Student: The target is the His/Gly/Thr/Pro-type tRNA ligase C-terminal domain-containing protein from Clostridium baratii.

Target sequence: MLIIPIGDTVEYCIEVMRCLQESGKRVTVYFEEDSLKKKMNYANKIGASNVILIGEEEIEKNEVKIKNMNSGESKDVDYKLL

Starting nanobody, numbered sequentially along the chain: EVQLQASGGGLVQAGGSLRLSCAASRSISSMLRFGWYRQAPGKQRELVASIRVLGKTDYPDSVKGRFAISRDNAENTVYLQMNSLKPEDTAVYYCNTEDAKRQEFWGQGTQVTVSS

All structures and binding effects here are computed predictions, not measurements.

Does R52F raise, lower or preserve binding?

Tutor: It lowers predicted binding sharply. The binder's R52, in CDR2, forms salt bridges with the target's E15 and E22 and rests against C19. Phenylalanine has no charge to offer these helical glutamates, which may be why the mutant finds no reliable pose. The starting design remains the incumbent, our best so far.

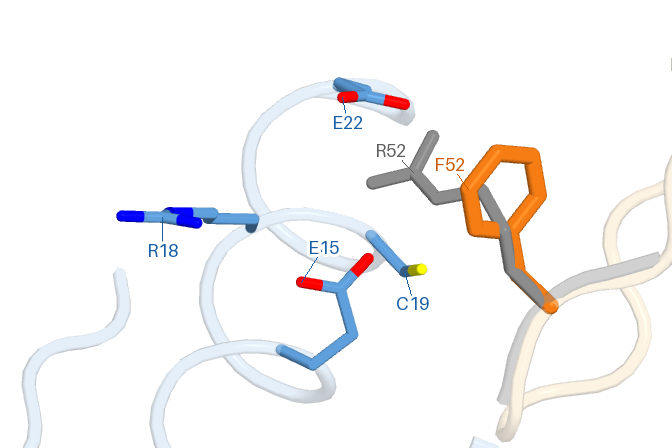
R52F overlaid on the earlier pose, with the old side chain gray, the new one orange, and target E15, R18, C19 and E22 blue. Only one of the repeated predictions is pictured each time, with dashes for its possible hydrogen bonds; the discussion ignores those that don't recur across predictions.

Student: How does S29L alter recognition of the target?

Tutor: Predicted recognition worsens greatly. S29, in CDR1, sits against the target's I59 and E60, whereas the leucine mutant cannot be placed with confidence. A larger, nonpolar side chain may fit poorly beside that glutamate.

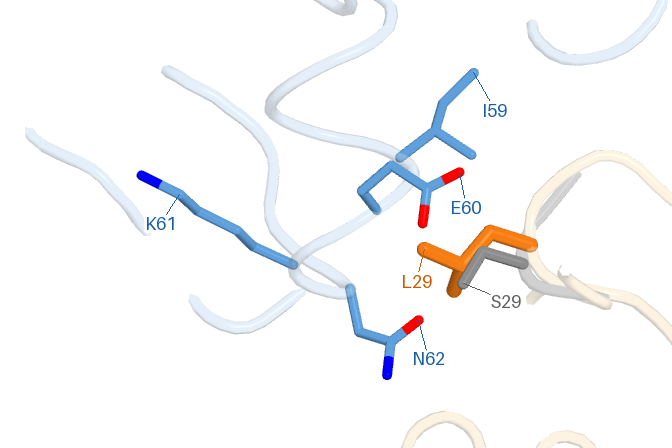
S29L overlaid on the earlier pose, by target I59, E60 and N62.

Student: Do L32R and L54Y together disrupt association?

Tutor: Yes, severely, in the prediction. L32 in CDR1 touches the target's Y12 and E15, while L54 in CDR2 nestles against V16, L20 and Y79. Charge at the first site or a bulky phenol at the second could spoil the packing, but no dependable complex emerges to say which.

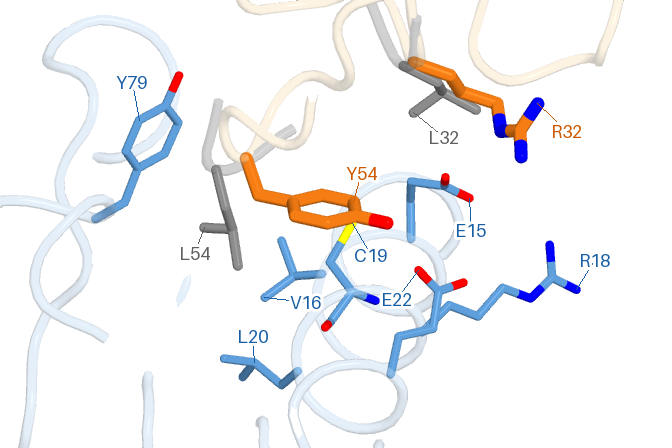
L32R and L54Y overlaid on the earlier pose, near target E15, V16, L20 and Y79.

Student: What would you expect R52Q to do to binding strength?

Tutor: Probably weaken it a great deal, since the modelled placement becomes uncertain. Glutamine can donate hydrogen bonds but cannot replace arginine's salt bridges to the target's E15 and E22. Taken with R52F, this suggests that the site needs positive charge, and that polarity alone is insufficient.

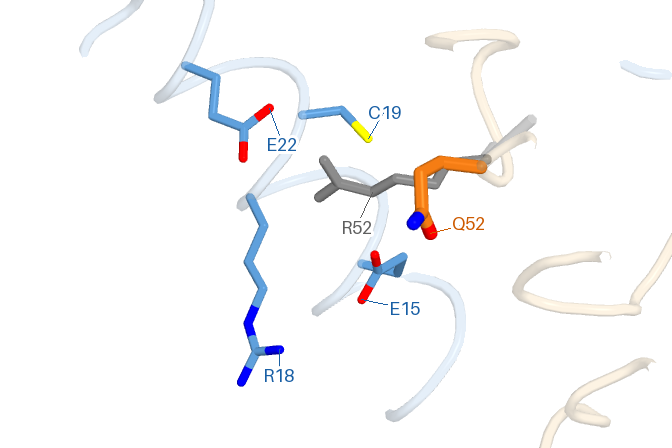
R52Q beside target E15, R18, C19 and E22.

Student: Any binding benefit from S29D with L54F?

Tutor: None. The pair is a major predicted liability, with no settled binding position. Aspartate brings negative charge to where S29 meets the target's E60, and phenylalanine puts a rigid ring where L54 fits against V16, L20 and Y79. Either repulsion or crowding could be responsible.

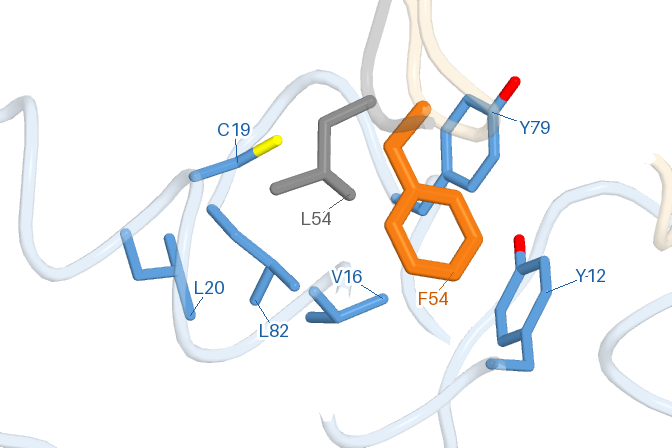
L54F overlaid on the earlier pose, among target V16, L20, Y79 and L82.

Student: Do S27K and S29R raise, lower or preserve binding?

Tutor: They lower it steeply, by prediction. In CDR1, S27 hydrogen-bonds to the target's E60, and S29 lies against I59 and E60. Positive charges look suited to that acidic neighbourhood, yet the mutant has no convincing pose. The long side chains may be hard to accommodate.

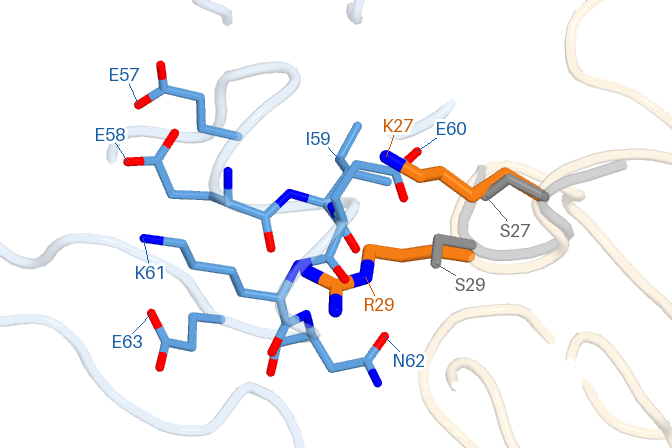
S27K and S29R overlaid on the earlier pose, near target I59, E60 and N62.

Student: How do S30D and V53R alter recognition?

Tutor: Modelled recognition becomes much worse. S30 in CDR1 only grazes the target's Y12 and I59, while V53 in CDR2 fits against Y12, E15 and V16. Both edits bring charge to partly nonpolar surroundings, a plausible cost, but their effects cannot be separated and the new contacts are uncertain.

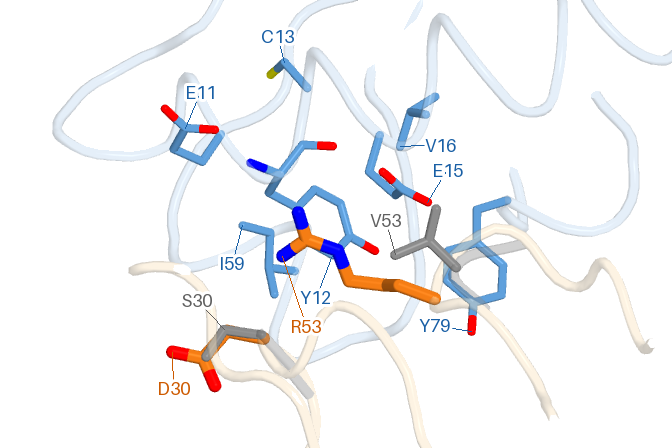
S30D and V53R overlaid on the earlier pose, near target Y12, E15, V16 and I59.

Student: Does S30A with L54F disrupt association?

Tutor: Yes, predicted association is badly disrupted, leaving no trustworthy pose. Alanine merely removes the hydroxyl from a residue that brushes the target's Y12 and I59. Phenylalanine again replaces the leucine that meets V16, L20 and Y79. Its presence in another poor mutant makes it the likelier cause, though it is never tested alone.

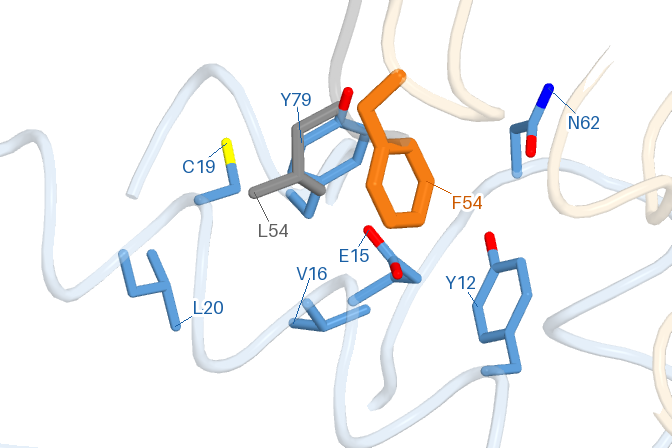
L54F near target V16, C19, L20 and Y79.

Student: What would you expect from M31L with A100I?

Tutor: Probably little or no change in binding strength. Position 31, in CDR1, makes no lasting target contact with either side chain. In CDR3, A100 skims the target's E11, whereas I100 packs against Y12. The binder's S29 also gains hydrogen bonds to the backbone of E60 and, through its own backbone, to N62.

However, S29 loses its packing on I59, framework residue N73 loses its packing on N62, and R102 in CDR3 loses its salt bridge to E11. The gains and losses seem to cancel, so neither edit is kept.

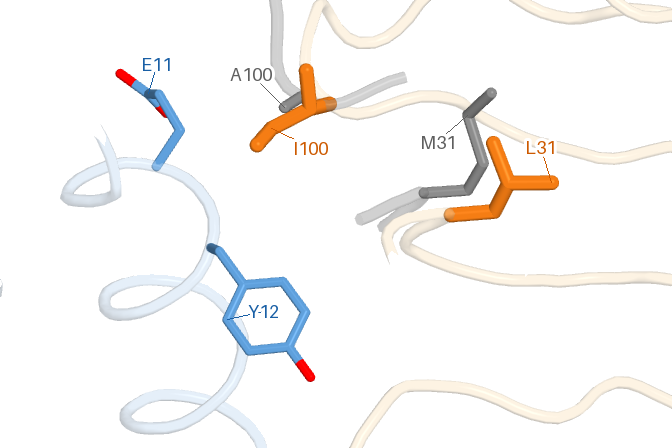
M31L and A100I with target E11 and Y12.

Student: Any binding benefit from L54V with R102K?

Tutor: None. They are a heavy predicted liability, and the binder has no clear placement. Valine is shorter than leucine and may not reach across the target's V16, L20 and Y79. R102 pairs with the target's E11 while lying near the similarly charged R18; lysine keeps the charge but changes the reach and hydrogen-bond geometry. Either edit could matter.

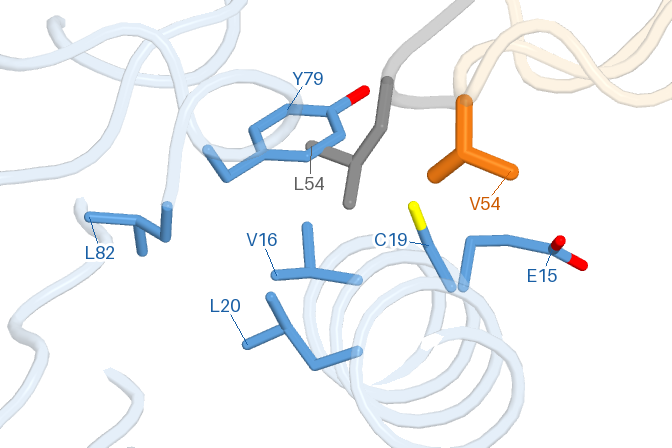
L54V among target V16, C19, L20, Y79 and L82.

Student: Does G55R raise, lower or preserve binding?

Tutor: It lowers predicted binding substantially. G55, in CDR2, has no consistent target contact to lose, and the mutant yields no credible complex, so contacts do not explain this. One possibility is that arginine is unwelcome near the target's positively charged K80.

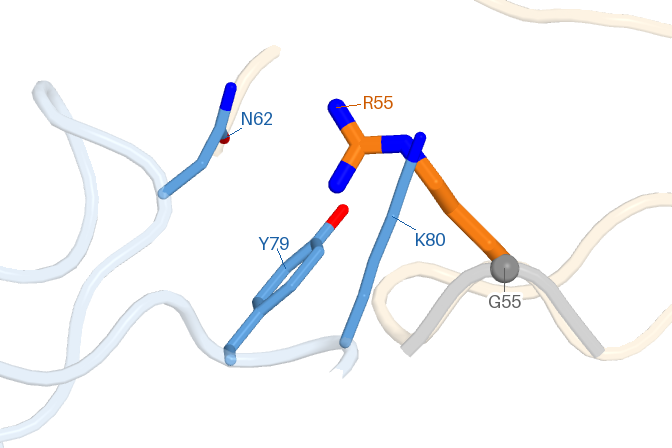
G55R overlaid on the earlier pose, near target N62, Y79 and K80.

Student: How do S27D and K56A alter recognition?

Tutor: It worsens markedly in the prediction, and the pose becomes unreliable. Aspartate puts a negative charge where S27 hydrogen-bonds to the target's E60. In CDR2, alanine removes the lysine that lies against C19 and E22 and forms a salt bridge with the latter. Both look electrostatically unfavourable, but neither is isolated.

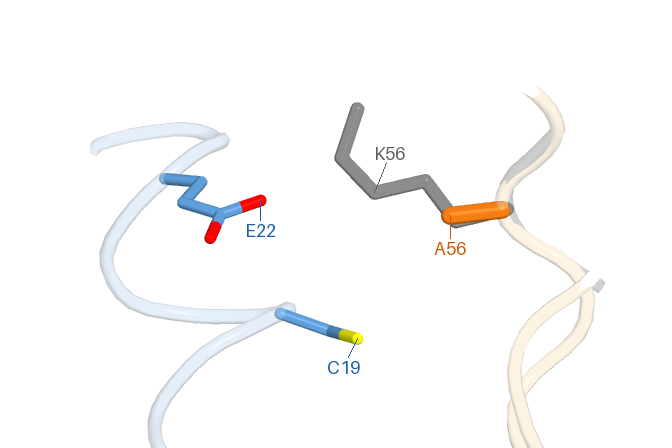
K56A overlaid on the earlier pose, beside target C19 and E22.

Student: Does S27R alone disrupt association?

Tutor: Yes, strongly, as modelled. Arginine could in principle turn serine's hydrogen bond with the target's E60 into a salt bridge, but no stable placement is found. The contacts leave the cause unclear; a complementary charge nearby is apparently not enough.

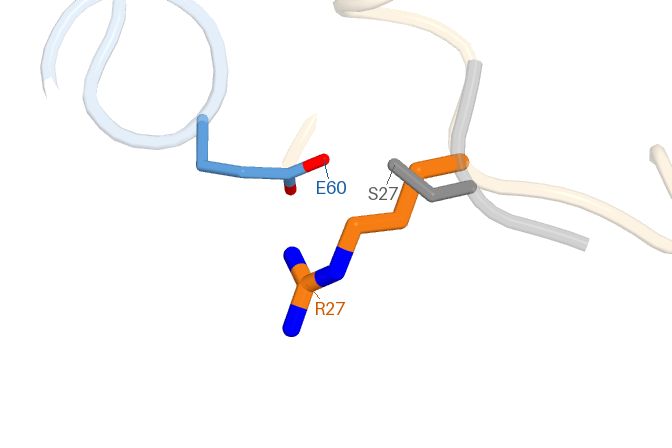
S27R overlaid on the earlier pose, beside target E60.

Student: What would you expect S30F with G55W to do?

Tutor: Probably strengthen binding. Where S30 only brushed the target's Y12 and I59, F30 packs against E56, I59 and E60. Where G55 had no steady partner, W55 lies against N62 and Y79. Broad rings can cover nonpolar side chains and the carbon portions of polar ones, which may explain the gain, though neither edit can take the credit alone. Tryptophan's fit also suggests that size alone was not the problem with G55R.

The mutant improves despite losing the S27 hydrogen bond to E60, the S29 packing on I59 and the K56 packing on E22. It becomes the incumbent, and both edits carry forward.

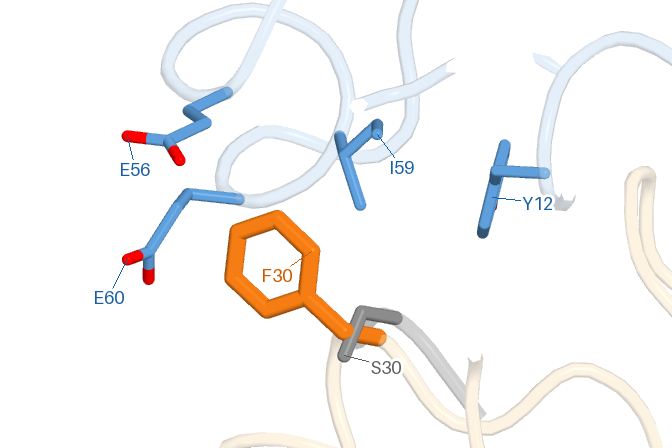
S30F with target Y12, E56, I59 and E60.

Student: Any binding benefit from L54I on that incumbent?

Tutor: Yes, a predicted benefit. L54 now touches the target's V16, L20, Y79 and L82. Isoleucine keeps those partners and adds C19. The two side chains have the same size and similar hydrophobicity, so branching nearer the backbone seems to suit this patch better. L54I joins S30F and G55W in the incumbent.

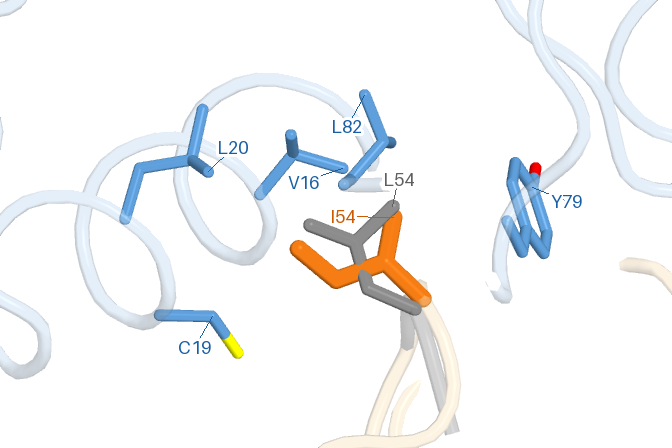
L54I among target V16, C19, L20, Y79 and L82.

Student: Do L32N and R52E raise, lower or preserve binding?

Tutor: They lower predicted binding drastically, with no well-defined complex. Asparagine makes the contact with the target's Y12 and E15 more polar. Glutamate replaces R52's attraction to E15 and E22 with likely repulsion. That fits the other edits at 52, although L32N may contribute too. Neither is kept.

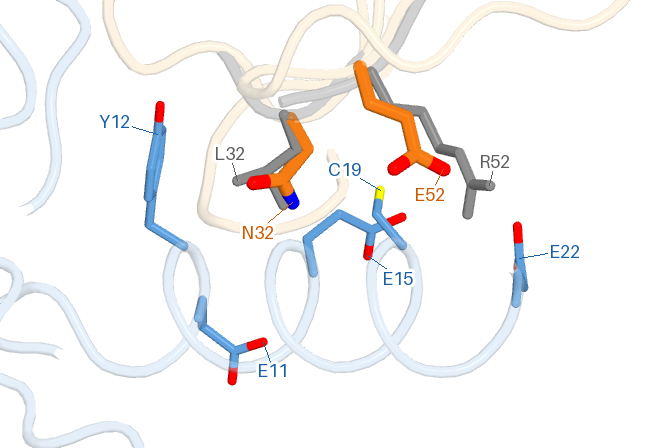
L32N and R52E overlaid on the earlier pose, near target Y12, E15, C19 and E22.

Student: Which design is best overall?

Tutor: The one carrying S30F, L54I and G55W. It is predicted to bind far better than the start, and its interface is modelled with confidence.

Final sequence: EVQLQASGGGLVQAGGSLRLSCAASRSISFMLRFGWYRQAPGKQRELVASIRVIWKTDYPDSVKGRFAISRDNAENTVYLQMNSLKPEDTAVYYCNTEDAKRQEFWGQGTQVTVSS

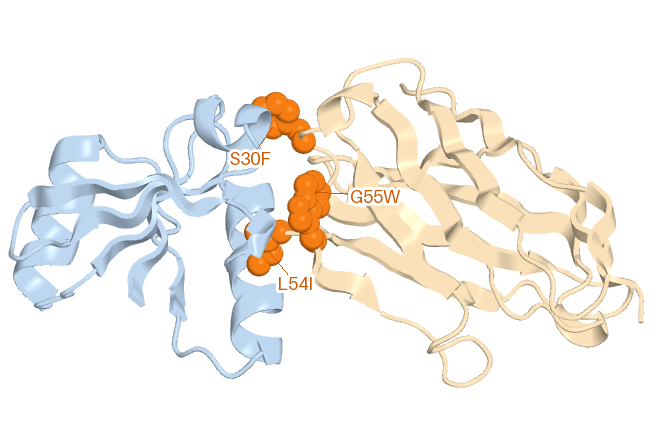
The final complex, with the target pale blue, the binder pale orange and the side chains of S30F, L54I and G55W as orange spheres.

Student: What does this target want from a binder?

Tutor: The predictions favour hydrophobic packing on its helices, flanked by positive charges. The binder's I54 covers V16, C19, L20, Y79 and L82, with L32 and V53 against the neighbouring Y12 and E15. Aromatics at 30 and 55, favoured as a pair, extend the surface: F30 onto E56, I59 and E60, and W55 onto N62, Y79 and K80.

Among the binder's charges, R52 has the clearest support, bridging E15 and E22. K56 also pairs with E22, and R102 with E11 and E15. The small, polar S29 and the framework's N73 hydrogen-bond to E60 and N62, respectively. Like charges remain close between the binder's D58 and the target's E22, and between the binder's R102 and the target's R18.

The predictions argue against removing the charge at 52, or placing leucine at 29 or arginine at 27 or 55. Less certainly, because they appear only alongside other edits, they disfavour aromatics or valine at 54, charge at 29, 30 or 53, polar replacements at 32, and loss of K56.